# Side-chain changes in a minibinder against phosphopantetheine adenylyltransferase

The target was phosphopantetheine adenylyltransferase from Pseudomonadota, an enzyme of coenzyme A biosynthesis.

Target sequence: MTNKAIYPGTFDPLTNGHLDLVTRAAKMFDVVVLAIAASPSKRPLFDLNERVALATQVTAHLPNVKVTGFSDLMADFARQQQANILIRGVRAMTDVDYEMPLAKMNRHLMPALETVFMLPAEAWSYISSTLVKEVALHGGDVDHFLPAPIAKEVRARLHP

Starting sequence of the 63-residue minibinder: SEYEDMIKELGKIGPVFAEVLKIYKRKENGDSEYADPEAEDDHEAEKLYEYLLKEYEELKAKQ

This is the structural model for those sequences.
């Protein structure tokens, strides 16, 4: 049995927390799809193609990680990908309260799909893409929170 | 209200349908202090809401 997992998110931008999680997931599953949601209603800082390109660059050292964009209902996308695992990161019980109904609904739509929750590494437990964007917007240094190529692009986009 | 009717009718199919509607409605009402700080994850809730709205509209059309 091949365990193919989807790790979905907007990844705008992908942070060191996301990279750590996908790196650990790549050790646990046969294939990991880093699935980047189009999310046009969120008005992302980077368009979908840019996010896919950046994520591909920073995961190139992980041969079983595949990066792709999607805009589908998660259950439909998981079925299309023939994935049996959905990975979600959780940092606190409030994340679980939000994620649990979504996971239950995805199981209803695709019973073969199991949701797995992963904890962030301690070093990255307090960061988010939203926090990083706010820090960068106000002139703060984001190099600690982001892979270097992504930190460069965030600075360029917010302080051209 | 349409939201209350959706909760009632879709909840009959399964309690999880009502749970997802409530998550989306709290987000739509601007209850940002309870929103996931990782706002980029809203895609799943939005797509599930679109699915539920379609299911509800099909039920309504049969009435």
């Amino acid at each position: 049995m091949t365990n193919k997992a989807i790790y979905p998110g907007t990844f705008d931008p992908l942070t060191n927390g996301h990279l750590d999680l996908v790196t650990r997931a790549a050790k646990m599953f046969d294939v990991v799809v880093l699935a980047i949601a189009a999310s046009p209603s969120k008005r992302p800082l980077f368009d979908l193609n840019e996010r896919v390109a950046l994520a591909t660059q920073v995961t190139a050292h992980l041969p079983n990680v595949k990066v792709t964009g999607f805009s589908d209902l998660m259950a439909d996308f998981a079925r299309q990908q023939q994935a049996n695992i959905l990975i979600r990161g959780v940092r606190a019980m409030t994340d679980v309260d939000y994620e649990m109904p979504l996971a239950k609904m995805n199981r209803h739509l695709m019973p073969a799909l199991e949701t797995v929750f992963m904890l962030p590494a301690e070093a990255w437990s307090y960061i988010s893409s939203t926090l990083v964007k706010e820090v960068a917007l106000h002139g703060g240094d984001v190099d600690h929170f982001l892979p270097a190529p992504i930190a460069k692009e965030v600075r360029a986009r917010l302080h051209p | 209200s349409e939201y209350e009717d959706m909760i009632k009718e879709l909840g009959k199919i399964g309690p999880v349908f009502a749970e997802v509607l409530k998550i989306y409605k709290r987000k739509e009402n601007g209850d940002s202090e309870y929103a996931d700080p990782e706002a980029e994850d809203d895609h799943e809730a939005e797509k599930l809401y679109e699915y539920l709205l379609k299911e509800y509209e099909e039920l309504k059309a049969k009435q």

The site on the target included a largely nonpolar helical face (Tyr98, Pro101, Leu102, Met105 and Leu109), the loop from Ser71 to Leu73, and a polar region around Thr10, Arg88 and Glu99. The binder met it mainly through helices 2, 3 and 4. Each round altered the best design so far, termed the working design, and was judged against it. All structures and binding outcomes described here were computed, and none was measured.

## Round 1: p.Val16Ser/p.Lys47Ile

Binder Val16, in helix 2, lay against target Lys104 and Met105. Binder Lys47, in helix 4, hydrogen-bonded to the target's Ser71 backbone and touched Asp72 and Leu73. Together, the changes made for a worse predicted binder.

Ser16 kept the same neighbours, but Ile47 retained only target Leu73, and binder His43 lost much of its hold nearby. Reduced nonpolar surface and lost hydrogen bonds were both plausible causes.

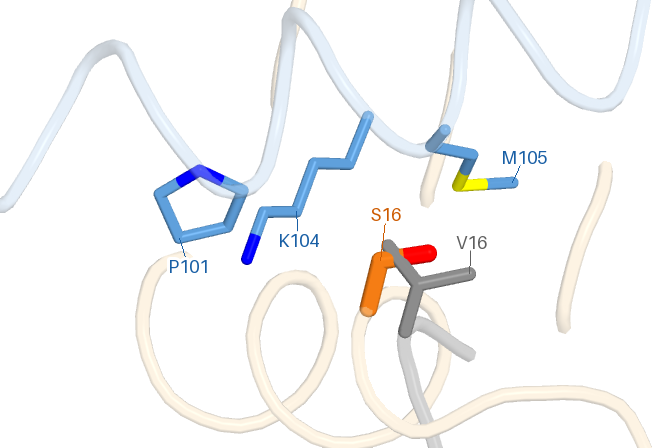
The p.Val16Ser change, with the old side chain in gray, the new one in orange, and target Pro101, Lys104 and Met105 in blue. Dashes in these pictures mark polar contacts in a single prediction; only those that persist from model to model count as bonds in the text.

## Round 2: p.Asp42Leu

Binder Asp42, in helix 4, rested against target Lys42. Leucine was predicted to make the binder neither appreciably tighter nor looser, and was not adopted.

Leu42 only grazed target Tyr98. Gains and losses elsewhere, including a new hydrogen bond from binder Asp36 to target Thr130, may have cancelled out.

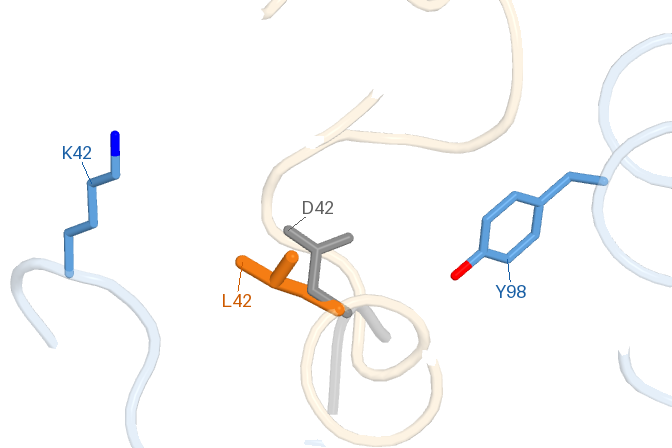
The p.Asp42Leu change, with target Lys42 and Tyr98.

## Round 3: p.Glu19Arg/p.Lys47Thr

Binder Glu19, in helix 2, touched target Pro101, while binder Lys47 bonded to the target's Ser71 backbone. In simulations of the complex, the variant was predicted to bind less favorably than the working design.

Arg19 still met target Pro101, whereas Thr47 reached only target Leu73. Like isoleucine, threonine was probably too short to make lysine's hydrogen bond, although the charge reversal could also have contributed.

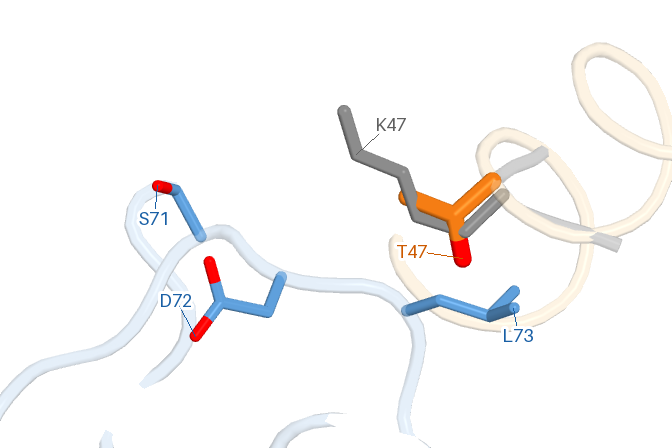
The p.Lys47Thr change, with target Ser71, Asp72 and Leu73.

## Round 4: p.Tyr51Ile

Binder Tyr51, in helix 4, lay across target Met105 and Leu109. According to the prediction, isoleucine probably left the binder holding the target less tightly.

The variant could not be placed reliably, so its contacts offered no explanation. A smaller, branched side chain may cover this nonpolar patch less fully than a ring.

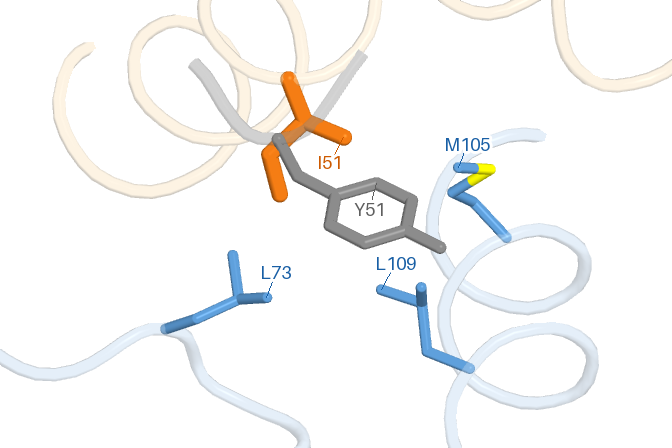
The p.Tyr51Ile change, with target Leu73, Met105 and Leu109.

## Round 5: p.Glu44Arg/p.Tyr51Lys

Binder Glu44, in helix 4, touched target Met74 and sat near the like charge of target Glu99; binder Tyr51 covered target Met105 and Leu109. Built from the working design, the variant was the weaker predicted binder.

Arg44 formed a salt bridge with target Glu99 but approached the target's positive Arg88, and Lys51 lost target Met105. New repulsion or poorer packing may have outweighed the bridge.

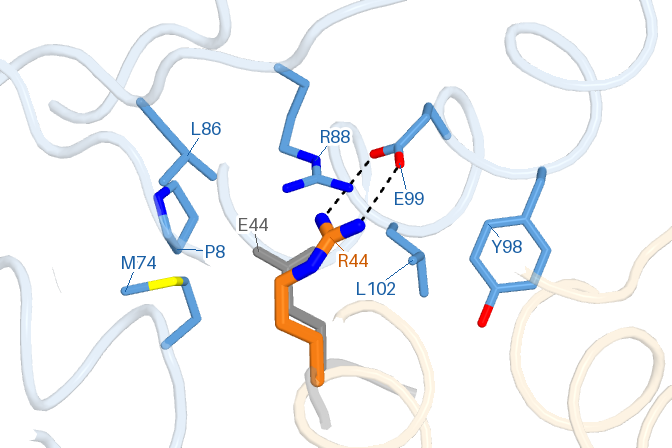
The p.Glu44Arg change, with target residues including Met74, Arg88 and Glu99.

## Round 6: p.Tyr51Glu

Glutamate replaced binder Tyr51, whose ring had contacted target Met105 and Leu109. This made for a far worse predicted binder.

No dependable arrangement of the complex emerged. The penalty exceeded that of isoleucine, plausibly because a carboxylate is costly to strip of water beside nonpolar residues.

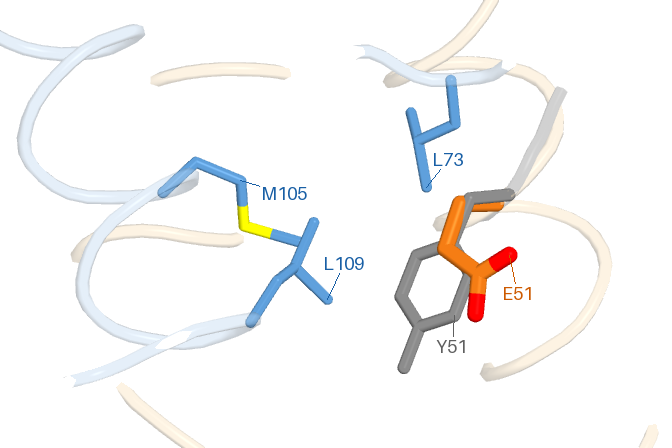
The p.Tyr51Glu change, with target Leu73, Met105 and Leu109.

## Round 7: p.Pro37Lys

Binder Pro37, in helix 3, made only glancing contact with target Arg91, Ser128 and Thr130. Lysine was predicted to make the binder tighter, and it entered the working design.

Lys37 lay along target Tyr98, formed a salt bridge with target Glu99 and hydrogen-bonded to the target's Gly89 backbone. Binder Glu40 and Asp42 also gained hydrogen bonds, to target Thr10 and Ser41 respectively. The long, positive side chain apparently gained enough to offset its proximity to target Arg88.

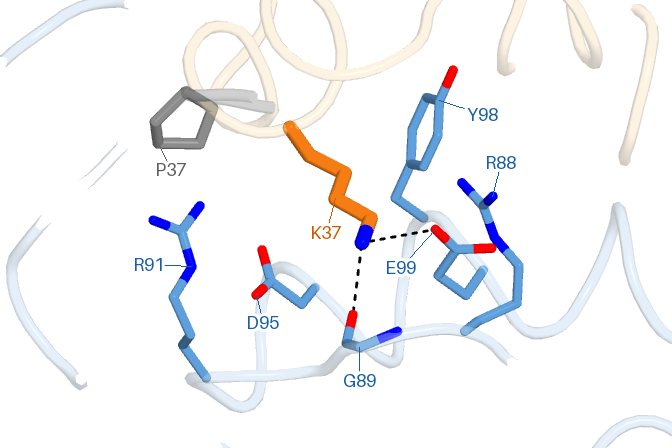
The p.Pro37Lys change, with target residues including Arg88, Gly89, Tyr98 and Glu99.

## Round 8: p.Phe17Trp/p.Leu48Tyr

Binder Phe17, in helix 2, contacted target Met105 and His108, and binder Leu48, in helix 4, sat among target Leu73, Leu102 and Met105. In the modelled complex, the variant bound far less favorably than the working design.

Trp17 kept its partners, while Tyr48 lost target Leu102 but hydrogen-bonded to the target's Asn106 and Ala75 backbone. These contacts did not explain so large a loss; crowding around target Met105 was one possibility.

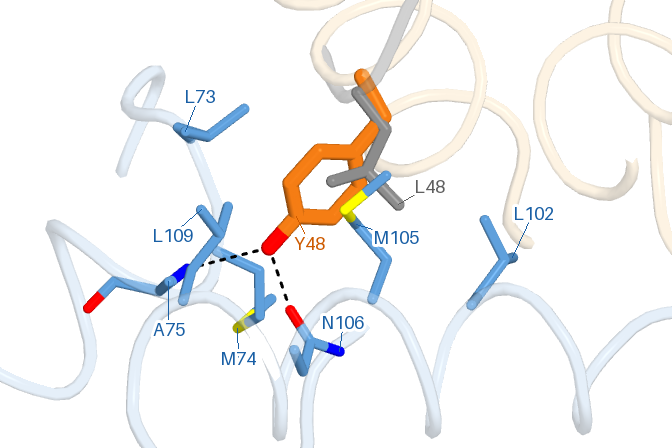
The p.Leu48Tyr change, with target residues including Ala75, Leu102, Met105 and Asn106.

## Round 9: p.Tyr51Val

In the working design, binder Tyr51 now touched target Leu73 as well as Met105 and Leu109. Valine probably left the modelled binder less tightly bound.

Val51 reached only target Leu73, and binder Lys47 lost its bond to target Ser71. As with earlier replacements, this suggested that tyrosine's broad ring was needed to span the patch.

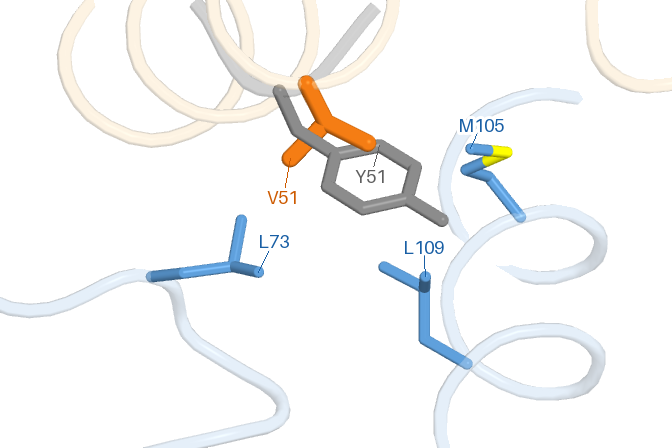
The p.Tyr51Val change, with target Leu73, Met105 and Leu109.

## Round 10: p.Tyr34Leu/p.Lys47Ile

Binder Tyr34, in a loop, leaned on target Tyr98, and binder Lys47 engaged the target's Ser71 backbone and Leu73. The resulting variant was computed to be the weaker binder.

Leu34 preserved the contact with target Tyr98, but Ile47 again lacked the backbone hydrogen bond. That recurring loss implicated Lys47, although it was never changed alone.

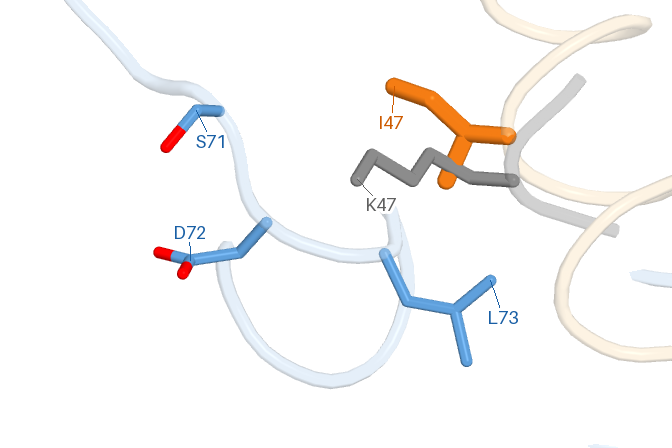
The p.Lys47Ile change, with target Ser71, Asp72 and Leu73.

## Round 11: p.Val16Trp

Tryptophan replaced binder Val16, which had fitted against target Lys104 and Met105. The change made for a worse predicted binder.

Trp16 contacted target Pro101 in place of Met105, and the salt bridge between binder Glu19 and target Lys104 disappeared. The position seemed to suit a compact nonpolar group better than a bulky ring.

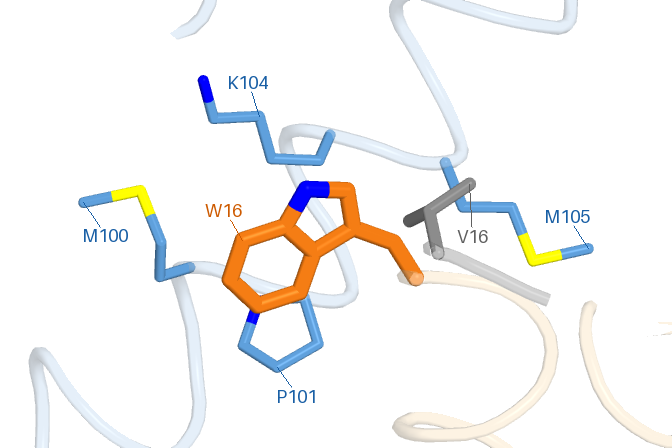
The p.Val16Trp change, with target Met100, Pro101, Lys104 and Met105.

## Round 12: p.Glu40Pro

Binder Glu40, in helix 3, hydrogen-bonded through its backbone to target Thr10, and also bonded to the target's His18 and Ser129 backbone. By the prediction, proline likely made the binder looser.

Pro40 made none of these bonds and merely brushed the target. Proline lacks both a backbone amide hydrogen and a polar side chain, which probably accounted for the loss.

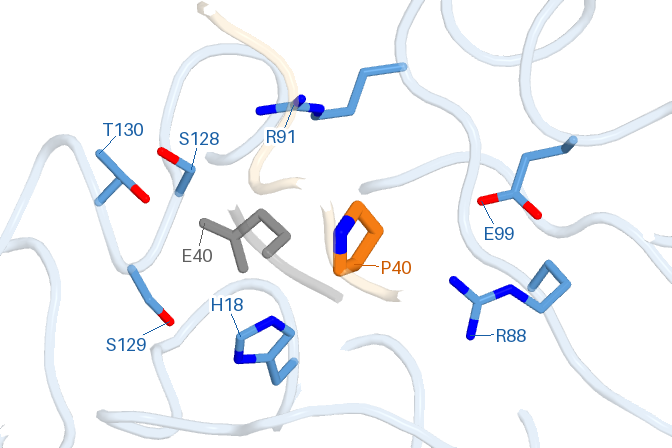
The p.Glu40Pro change, with target residues including His18, Arg88 and Ser129.

## Round 13: p.Glu44Phe/p.Leu48Trp

Binder Glu44 hydrogen-bonded to target Asn106, near target Glu99 and Leu102, while binder Leu48 contacted target Leu73, Leu102 and Met105. The variant was computed to bind less favorably than the working design.

Phe44 met target Pro8, Phe70 and Met74, and Trp48 extended to target Asn106 and Leu109. The wider packing may not have repaid the lost hydrogen bond or the strain of accommodating larger rings.

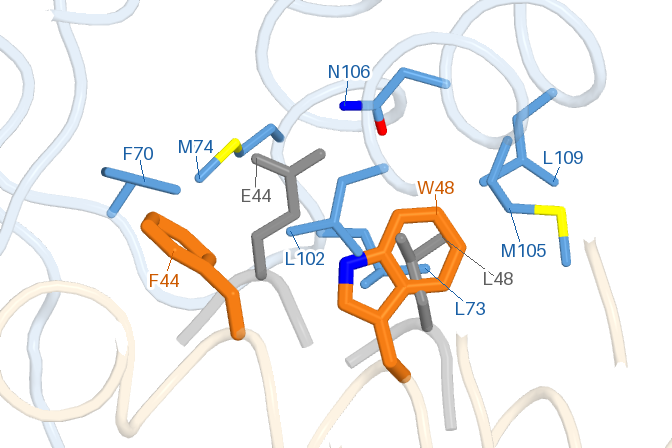
The p.Glu44Phe/p.Leu48Trp changes, with target residues including Phe70, Met74, Met105 and Asn106.

## Round 14: p.Lys37Ala

Binder Lys37 paired with target Glu99, bonded to the target's Gly89 backbone and lay along Tyr98. Alanine was expected to leave the binder less tightly bound.

Ala37 retained only target Tyr98, and the hydrogen bonds that binder Glu40 and Asp42 had gained in round 7 vanished. The earlier benefit therefore seemed to depend on lysine itself, beyond the removal of proline.

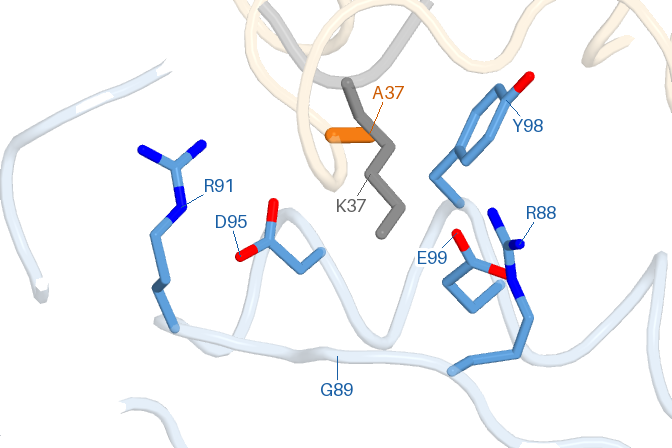
The p.Lys37Ala change, with target residues including Gly89, Tyr98 and Glu99.

## Round 15: p.Glu19Val

Binder Glu19 touched target Pro101 and formed a salt bridge with target Lys104. The valine variant, built from the working design, was the weaker binder in the model.

Val19 kept the packing but could not pair with a charge. An acidic residue may thus be useful here, although contacts also shifted around binder Glu40, Asp41 and Glu44.

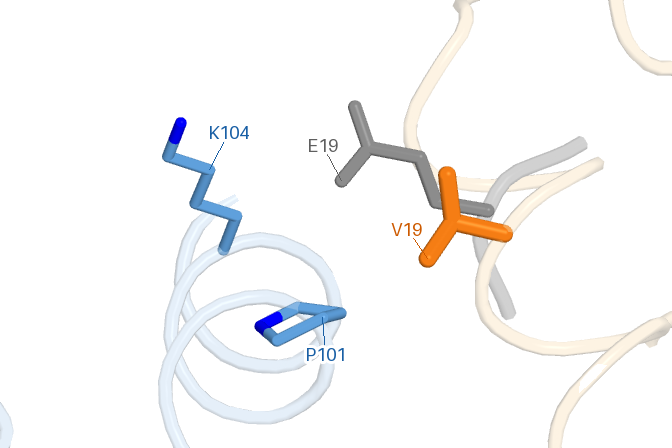
The p.Glu19Val change, with target Pro101 and Lys104.

## Round 16: p.Gly14Asn

Binder Gly14, in the loop before helix 2, had no persistent contact with the target. Asparagine made for a better predicted binder and was carried forward with Lys37.

Asn14 hydrogen-bonded to target His108, and binder Leu52 came against target Met105. The amide probably extended the interface to a polar partner that glycine could not reach.

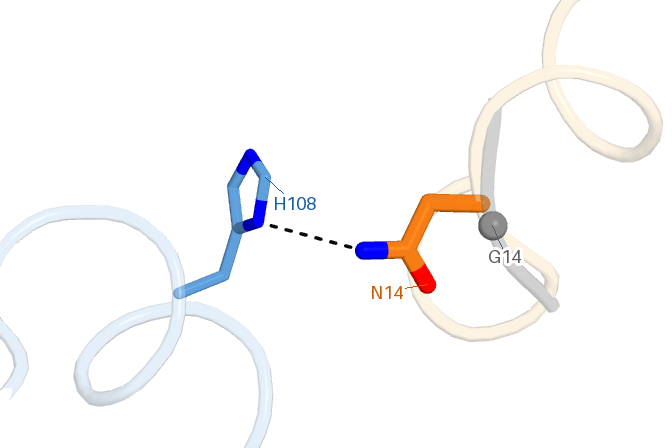
The p.Gly14Asn change, with target His108.

## Round 17: p.Arg26Met/p.Ala45Ile

Binder Arg26, in helix 2, had no lasting target contact, and binder Ala45, in helix 4, only skimmed target Tyr98 and Leu102. The pair was predicted to make the binder tighter, and both changes joined the working design.

Met26 and Ile45 engaged the target no more than their predecessors, so direct contacts did not explain the gain. Binder Lys37 newly touched target Asp95, perhaps reflecting a small repositioning, but neither change could be credited separately.

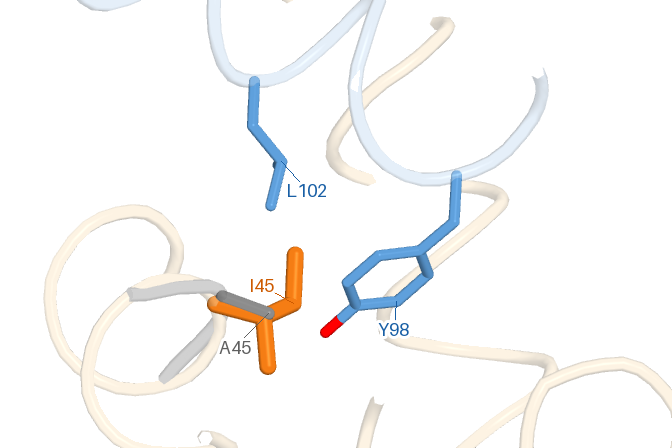
The p.Ala45Ile change, with target Tyr98 and Leu102.

## Round 18: p.Lys37Ala/p.His43Val

Binder Lys37 engaged target Gly89, Asp95, Tyr98 and Glu99. Binder His43, in helix 4, touched target Ala37, Phe70 and Ser71 and bonded to the target's Asp72 backbone. In simulations, the variant was predicted to bind far less favorably than the working design.

The new alanine scarcely reached the target, and Val43 met target Ala37, Ser39 and Lys42 without a hydrogen bond. The loss exceeded that in round 14, suggesting a contribution from His43, although the working design had since changed.

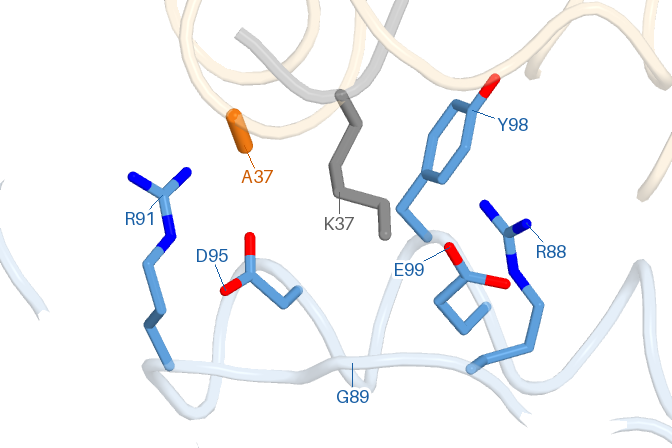
The p.Lys37Ala change, with target residues including Arg91, Asp95 and Glu99.

## Round 19: p.Lys37Glu

This change reversed the charge of binder Lys37, which lay beside target Asp95 and Glu99. Glutamate probably left the binder less tightly bound in the model, and was not kept.

Glu37 lost lysine's contacts and instead bonded through its backbone to target Thr130, while binder Glu40 lost its bond to target His18. Repulsion from the target's acidic residues may have displaced this segment.

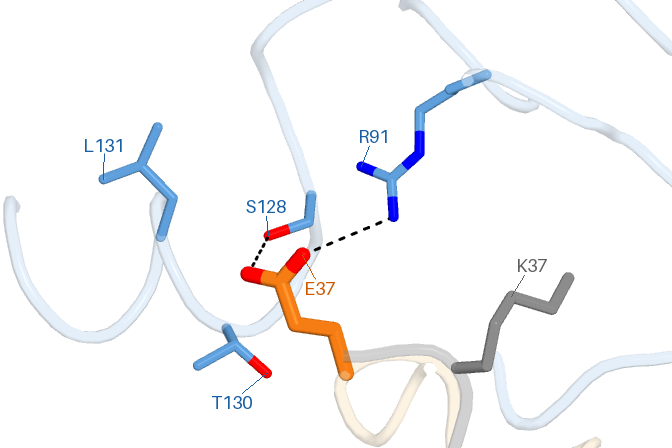
The p.Lys37Glu change, with the old binder laid onto the new pose, and target Arg91, Ser128, Thr130 and Leu131.

## The design carrying p.Gly14Asn/p.Arg26Met/p.Pro37Lys/p.Ala45Ile

The best design overall was that of round 17. It was predicted to bind far better than the starting design, and its interface was modelled with confidence.

Final sequence: SEYEDMIKELGKINPVFAEVLKIYKMKENGDSEYADKEAEDDHEIEKLYEYLLKEYEELKAKQ

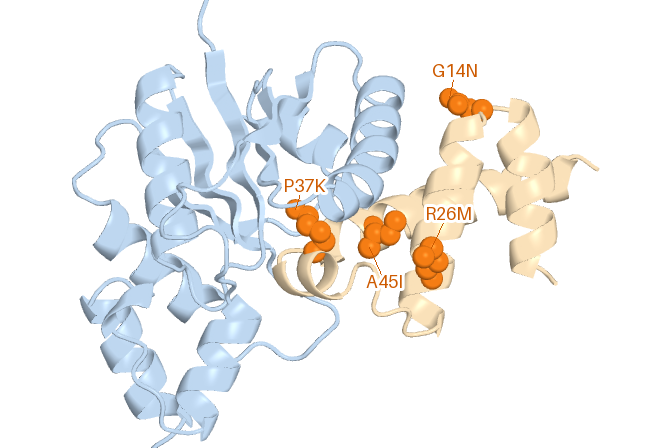
The whole final complex, with the target in pale blue, the binder in pale orange, and side chains that differ from the start as orange spheres.

In the target's polar region, the predictions favored a long, positive side chain at binder position 37, reaching target Glu99 and the Gly89 backbone, together with binder Glu40 bonded to target Thr10 and His18. They also favored binder Asn14 beside target His108 and an acidic residue at binder position 19, although its salt bridge was absent from the final model. Support for binder His43 and Lys47, which bonded to the backbone of the target's Ser71–Asp72 segment, came only from combined changes, as did that for binder Met26 and Ile45.

On the nonpolar face around target Met105, the predictions favored matched size: a compact valine at binder position 16, a broad tyrosine at 51 and, less certainly, phenylalanine at 17 and leucine at 48. They disfavored smaller or charged residues at 51, alanine or glutamate at 37, proline at 40 and tryptophan at 16. Paired changes to larger aromatic residues involving position 48 were also disfavored, even when they added contacts.